Side-chain substitutions in a minibinder against bacterial ATP synthase subunit delta

The site on bacterial ATP synthase subunit delta poses a problem of mixed chemistry. Its helices display nonpolar side chains close to charged and polar ones, so a binder has to cover oily surface without depriving neighboring groups of water or bonding partners. The binder here is a 63-residue minibinder.

Target sequence: MTGSKVAKRYAKALFSIGQEDRKVEEYAKALTAFTELYRKNPDFAGAISTRIFAMEDRKRVLNAVLDKSGLSGPVRNFLSLLLDKDRISAVEGITRYYGRLVDEASNIARAEVFVPRPLKTDALSRLEKSLGQMISKQVKLEVREDPSLIGGIMVKVGDLVLDGSMKAQLRGLRESL

Starting design: SSALVKILKKMKKSIVKLMRSSDPKDKKIGRKIYKRAKKIIKKYPDDEEIADVGDFLIIQFGQ

Backbone model:
Amino acid sequence: MTGSKVAKRYAKALFSIGQEDRKVEEYAKALTAFTELYRKNPDFAGAISTRIFAMEDRKRVLNAVLDKSGLSGPVRNFLSLLLDKDRISAVEGITRYYGRLVDEASNIARAEVFVPRPLKTDALSRLEKSLGQMISKQVKLEVREDPSLIGGIMVKVGDLVLDGSMKAQLRGLRESL
Amino acid sequence: SSALVKILKKMKKSIVKLMRSSDPKDKKIGRKIYKRAKKIIKKYPDDEEIADVGDFLIIQFGQ
Repeated sequence: MTGSKVAKRYAKALFSIGQEDRKVEEYAKALTAFTELYRKNPDFAGAISTRIFAMEDRKRVLNAVLDKSGLSGPVRNFLSLLLDKDRISAVEGITRYYGRLVDEASNIARAEVFVPRPLKTDALSRLEKSLGQMISKQVKLEVREDPSLIGGIMVKVGDLVLDGSMKAQLRGLRESL
Repeated sequence: SSALVKILKKMKKSIVKLMRSSDPKDKKIGRKIYKRAKKIIKKYPDDEEIADVGDFLIIQFGQ
């Protein structure tokens, strides 16, 4: 929460440029890729985010990684700006907020589905379509296994939670075959 | 400050249009306007709306 104002400001800035360039999703991919690299490499993250190191050295490290990644254009400029402002440590929150902006513009809702056992592909597709019709959005499912679920499947879409009563809804889907 | 923000936003639109042109003369004019805008923005480091214009231009075209 402490960094949410900073994340919102910078995510909106990049999103606005992505809209003008008609490359919102291209910039999302590049930003996400850098953020995954940042998250997966604590030594790299520390080298560029810690004020113990001189800004010149932090820039050298960032530029070396960006060069190796082949990143250019607005996303590269954006990451360099974050470092210059000493806000590169906010990149995960910025990426998350940028993703929300992309989803809102595309009318996409992401739903977490918690299952005690893996679902068949057919069941996943039906659930995705049913949820999409329910909320009038395109739904993308993210399935997570949770063996502790005794009451069956749980679905979260934003603030909406659908629990074990889904058995009646799933039974109806089976009957509509 | 509101009037200055409007002027800077107009300069931003002109810079974007000129820098996207295939005409080298337009690009040269765009770079001159960008240089001028950077000088103005530097004078108001605490103004968030002015900083937003500066950040946009840096992201789009580099420092």

Every structure and outcome below reflects how a structure prediction model sees the interface, and none is a laboratory measurement. The starting design meets the target mainly through its third helix. Each trial alters the best design so far and is compared with it, and substitutions always refer to the binder.

Trial 1 combines p.Asp55Asn and p.Ile58Thr in the third helix. Asp55 forms salt bridges with target Arg9 and Lys85, and both binder residues rest against target Leu81. Predicted affinity is about the same, and the starting design is kept. Both new side chains still reach Leu81, and the lost salt bridges appear dispensable in this setting.

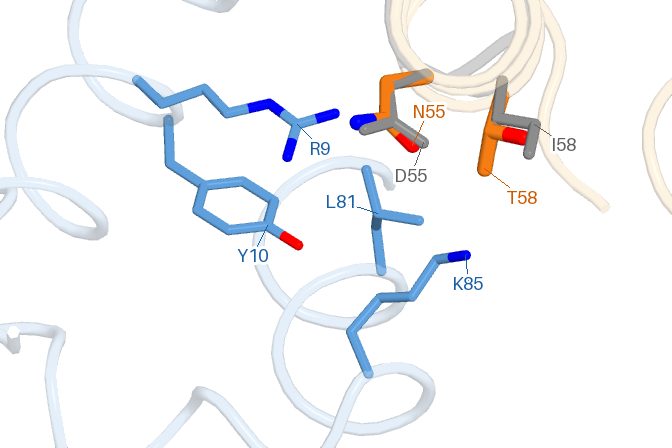
The p.Asp55Asn and p.Ile58Thr substitutions, with old side chains in gray, new ones in orange, and target Arg9, Tyr10, Leu81 and Lys85 in blue. In every panel, a dashed line is a polar contact in that particular model; a bond that most other predictions lack is treated as absent in the text.

Trial 2 makes p.Gln60Val in the third helix and p.Gln63Leu in the terminal loop, replacing hydrogen-bond partners of target Asp21 and Asp84, respectively. The modelled interaction is essentially unchanged, and neither is adopted. Val60 lies against target Ile17, while Leu63 finds no lasting partner. The nonpolar contact may offset the missing bonds.

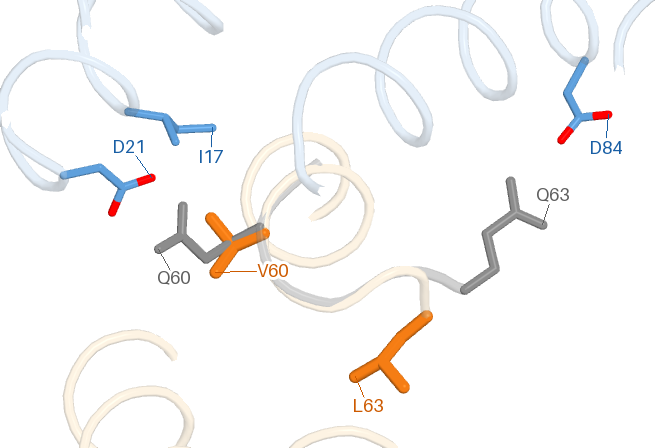
The p.Gln60Val and p.Gln63Leu substitutions with target Ile17, Asp21 and Asp84.

Trial 3 pairs p.Arg20Trp in the first helix with p.Gly62Ser in the terminal loop. Binder Arg20 forms a salt bridge with target Asp21, and Gly62 grazes target Asn77. The variant is expected to be a weaker binder and is set aside. It cannot be placed reliably on the target, so the cause could be the lost charge pair, the bulky indole or the replacement of glycine.

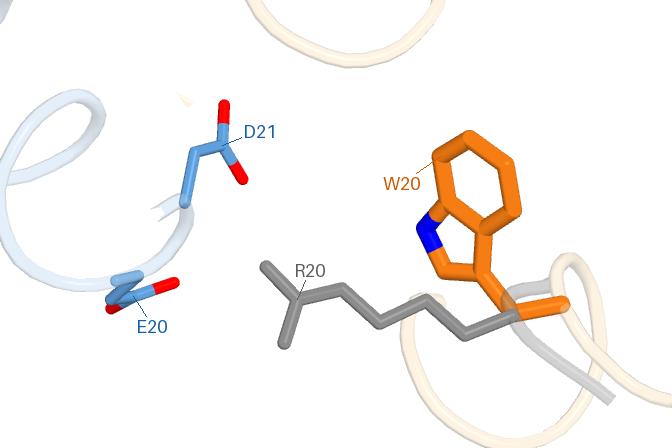
The p.Arg20Trp substitution with target Glu20 and Asp21.

Trial 4 introduces p.Phe56Asn and p.Ile59Val in the third helix. Phe56 leans on target Ile17 and Glu20, while Ile59 sits among target Ile17, Pro74, Phe78 and Leu81 and makes a backbone hydrogen bond with Asn77. Predicted affinity holds roughly level, and the pair is not retained. Asn56 only brushes Ile17, and Val59 loses Leu81 but keeps its other partners. The contacts do not explain why this thinner packing is tolerated.

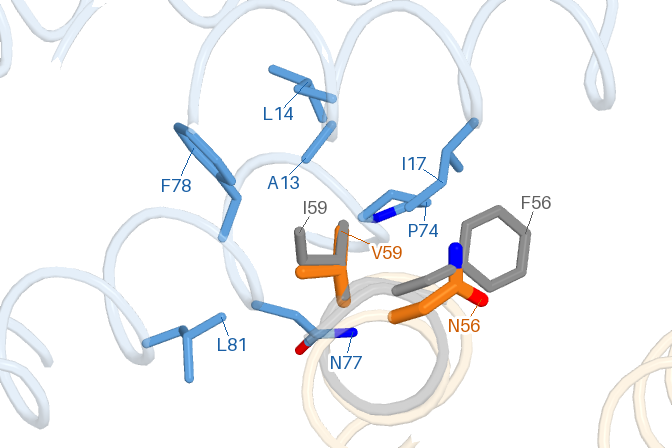
The p.Phe56Asn and p.Ile59Val substitutions with target residues including Ile17, Pro74, Asn77, Phe78 and Leu81.

Trial 5 places p.Ala51Gly and p.Asp55Gly in the same helix. Ala51 has only glancing contact with target Arg9, whereas Asp55 engages target Arg9, Leu81 and Lys85. Together they are predicted to weaken binding, and they are dropped. No dependable bound arrangement emerges. Since losing the charge at position 55 is tolerated in trial 1, a likelier cause is that the glycines loosen the helix or remove packing.

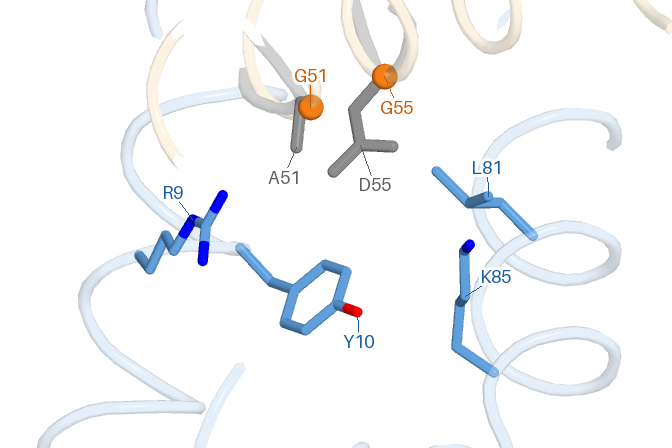
The p.Ala51Gly and p.Asp55Gly substitutions with target Arg9, Tyr10, Leu81 and Lys85.

Trial 6 makes p.Ile59Val alone, shortening the side chain held among target Ile17, Pro74, Phe78 and Leu81. Predicted affinity is lower, so Ile59 stays. The binder's placement becomes uncertain. Valine may underfill this nonpolar patch, but it is tolerated alongside Asn56 in trial 4, so any penalty depends on context in a way the contacts leave unexplained.

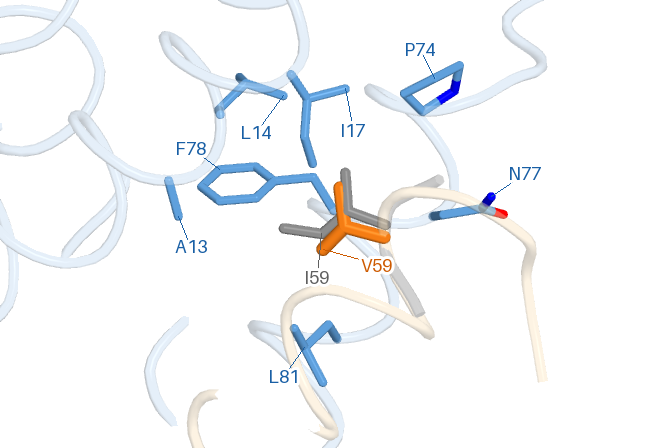
The p.Ile59Val substitution with target residues including Ile17, Pro74, Phe78 and Leu81.

Trial 7 combines p.Phe56Tyr, at the contact with target Ile17 and Glu20, and p.Ile59Arg, within the adjoining nonpolar patch. The modelled interaction gets much weaker, and both are discarded. There is no trustworthy structure to inspect. Burying arginine's charge among nonpolar groups would be costly and is a plausible cause, although the tyrosine may contribute.

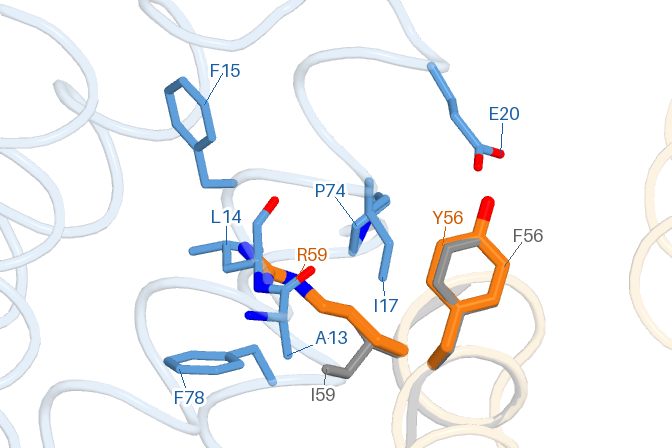
The p.Phe56Tyr and p.Ile59Arg variant laid onto the earlier design's pose, with target residues including Ile17, Glu20, Pro74 and Phe78.

Trial 8 joins p.Lys12Arg in the first helix with p.Phe56Ile. Binder Lys12 has no consistent partner, and Phe56 covers target Ile17 and Glu20. This variant is expected to be a stronger binder and becomes the best design so far. Arg12 forms a salt bridge with target Glu20, binder Gln60 gains a hydrogen bond to the same residue, and Ile56 retains the Ile17 contact. Removing the ring may open Glu20 to polar partners, though the two substitutions are not separated here.

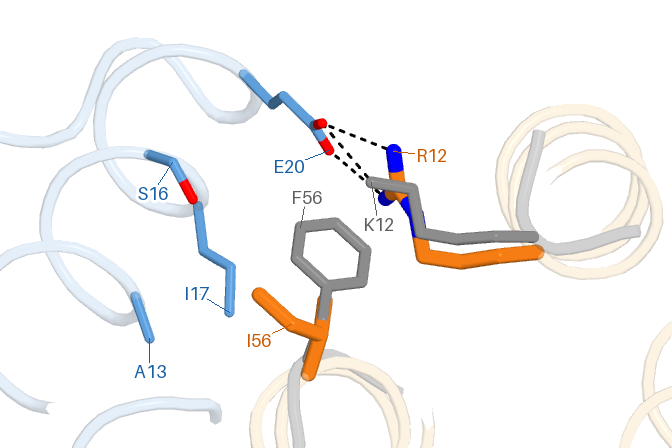
The p.Lys12Arg and p.Phe56Ile substitutions with target Ala13, Ser16, Ile17 and Glu20.

Trial 9 applies p.Arg12Met to the residue now paired with target Glu20. The substitution is predicted to weaken binding, and Arg12 is kept. Methionine, long but uncharged, makes no persistent contact, which suggests that the salt bridge contributes in its own right.

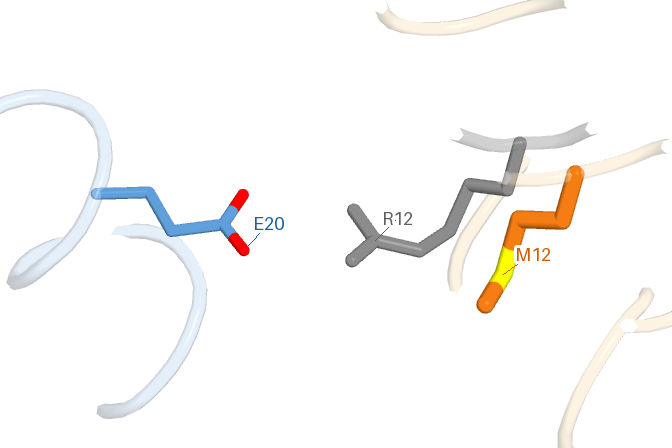
The p.Arg12Met substitution with target Glu20.

In trial 10, p.Ile56Val trims a side chain that rests on target Ile17. Predicted affinity scarcely moves, and Ile56 remains. Valine reaches the same residue, so isoleucine's extra carbon seems to add little.

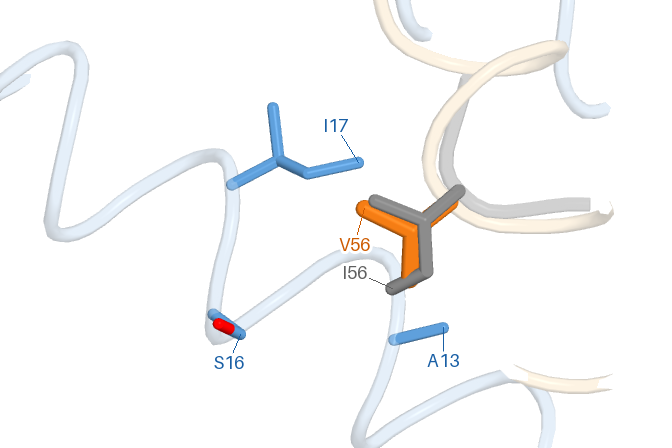
The p.Ile56Val substitution with target Ala13, Ser16 and Ile17.

Trial 11 makes p.Ile56Phe and p.Gly62Gln, where Ile56 meets target Ile17 and Gly62 skims target Asn77. The modelled interaction gets weaker, and neither is carried forward. Phe56 spreads over target Ala13, Ser16 and Ile17, and Gln62 makes a backbone hydrogen bond with Asn77, but binder Gln63 loses its bond to target Asp84. Either the restored ring or a shifted terminal loop could be responsible.

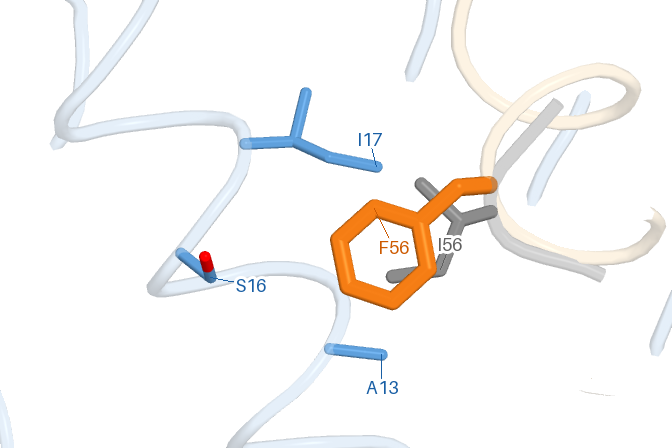
The p.Ile56Phe substitution with target Ala13, Ser16 and Ile17.

Trial 12 changes only the glycine beside target Asn77, through p.Gly62Thr. Predicted affinity is lower, so Gly62 stays. Thr62 presses against Asn77 and forms a backbone hydrogen bond with it, and binder Gln63 again lets go of target Asp84. That bond disappears without net cost in trial 2, so its loss may be a symptom of a loop that needs glycine's small size or backbone freedom. This reading also fits the serine and glutamine variants.

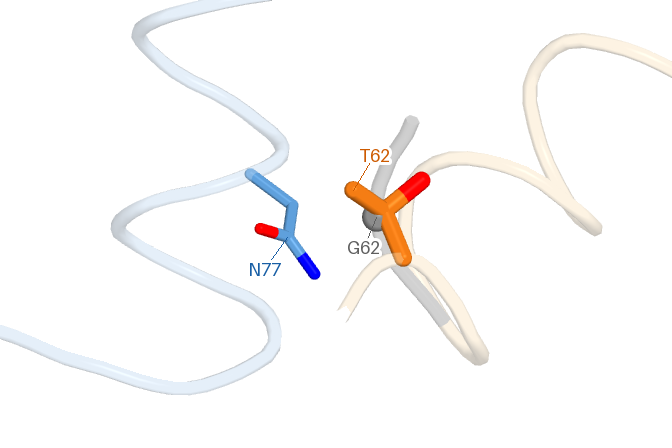
The p.Gly62Thr substitution with target Asn77.

Trial 13 introduces p.Asp52Phe in the third helix, replacing a salt-bridge partner of target Arg9. It is predicted to strengthen binding and joins the best design so far. Phe52 lies against target Arg9 and Tyr10, and binder Glu49 now pairs with Arg9. Binder Asp55 leaves Arg9, gaining a hydrogen bond to target Tyr10 and packing against Lys85, while binder Ile56 eases away from target Ile17. The ring probably buries more surface while another acid satisfies the arginine.

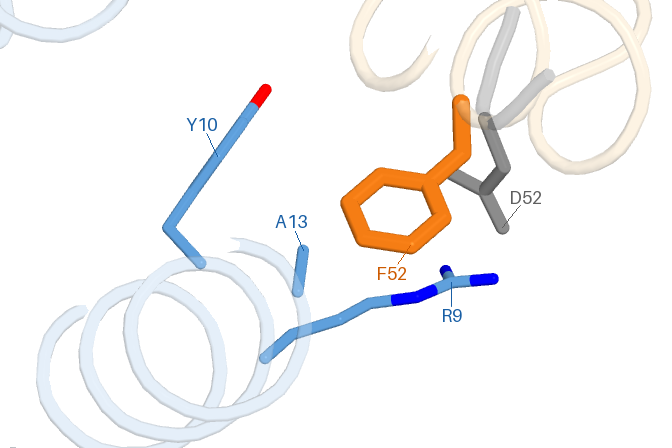
The p.Asp52Phe substitution with target Arg9, Tyr10 and Ala13.

Trial 14 couples p.Tyr44Asn, at a loop position with no regular target contact, with p.Gln60Leu, where glutamine touches target Ile17 and hydrogen-bonds to Glu20. The result is expected to be a weaker binder and is not kept. Asn44 remains unengaged and Leu60 keeps only Ile17. Target Glu20 also loses its salt bridge with binder Arg12 and the hydrogen bond from binder Arg20 to its backbone. Disruption of this polar network is a likely cause, though an effect of Asn44 on the fold cannot be excluded.

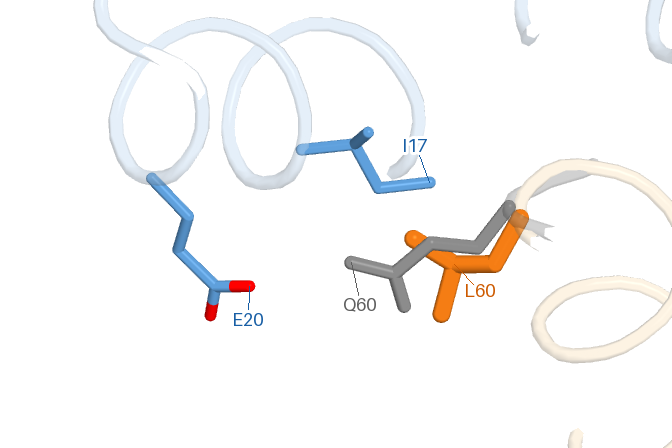
The p.Gln60Leu substitution with target Ile17 and Glu20.

Trial 15 combines p.Asp55Asn with p.Gln60Leu. Asp55 now engages target Tyr10, Leu81 and Lys85, and Gln60 meets target Ile17 and Glu20. Predicted affinity is far lower, and both are rejected. The model offers no reliable picture of the complex. Asn55 is tolerated in trial 1, so the aspartate may matter more in its new surroundings, or disturbing polar contacts on both sides of the site may compound the cost.

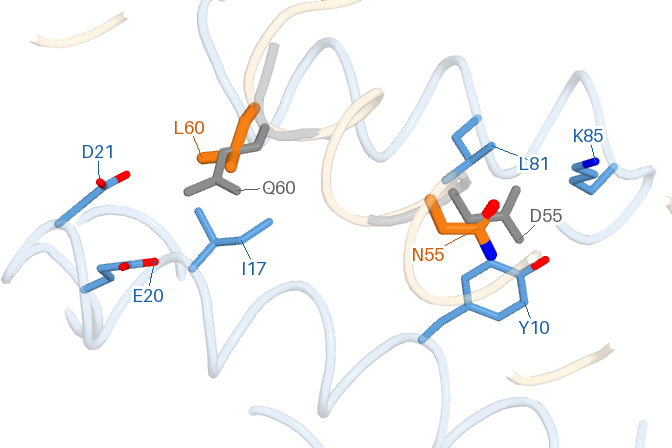
The p.Asp55Asn and p.Gln60Leu substitutions with target Tyr10, Ile17, Glu20, Asp21, Leu81 and Lys85.

Trial 16 makes p.Lys10Arg in the first helix together with p.Ile56Gln. Lys10 has no stable partner, and Ile56 now only grazes target Ala13 and Ile17. The modelled interaction gets stronger, and both are retained. Arg10 stays unengaged, while Gln56 hydrogen-bonds to target Ser16 and lies along Ile17. Binder Ile59 gains target Ala13 and Leu14, and binder Phe52 trades target Arg9 for target Lys12. The links from binder Glu49 to Arg9 and from binder Arg20 to the target Glu20 backbone are lost. Glutamine's combination of packing and hydrogen bonding is a plausible explanation, but no variant isolates it.

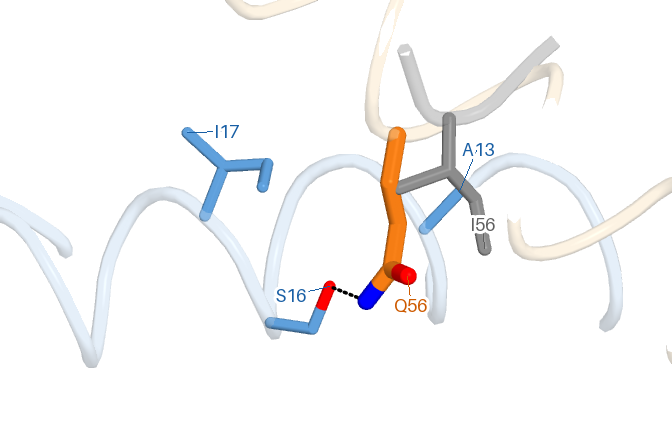
The p.Ile56Gln substitution with target Ala13, Ser16 and Ile17.

The overall best design carries p.Lys10Arg, p.Lys12Arg, p.Asp52Phe and p.Phe56Gln. It is expected to be a much stronger binder than the starting design, and its interface is predicted with confidence.

Final design: SSALVKILKRMRKSIVKLMRSSDPKDKKIGRKIYKRAKKIIKKYPDDEEIAFVGDQLIIQFGQ

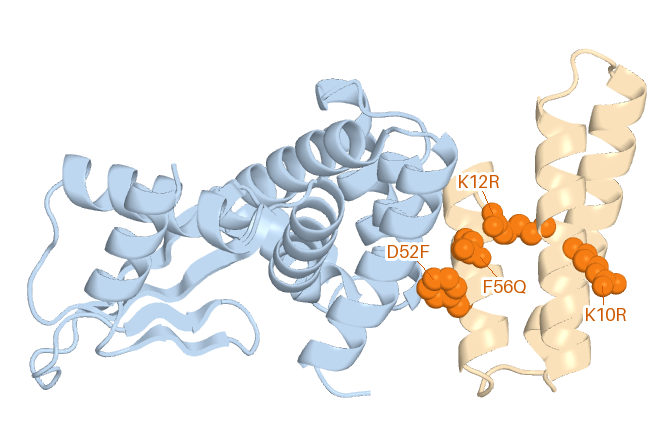
The whole final complex, with the target in pale blue, the binder in pale orange and side chains that differ from the start as orange spheres.

Against this target, the predictions favor a helix with nonpolar anchors and polar partners around them. Binder Ile59 occupies the patch formed by target Ala13, Leu14, Ile17, Pro74 and Phe78, while Ile58 covers target Leu81. At binder position 52, phenylalanine is preferred to aspartate and ends up against target Lys12 and Ala13. Position 56 needs no ring, and glutamine there reaches both Ser16 and Ile17 of the target. Around this core, binder Arg12 and Arg20 pair with target Glu20 and Asp21, with the clearest evidence for Arg12. Binder Asp55 pairs with target Arg9 and Gln63 bonds to target Asp84, although both can be replaced in the starting design.

The predictions also favor keeping Gly62 and the charge at position 12, and avoiding valine as a lone change at 59. On the less certain evidence of paired substitutions, they disfavor arginine at 59, leucine at 60, tryptophan at 20 and glycines within the contact helix.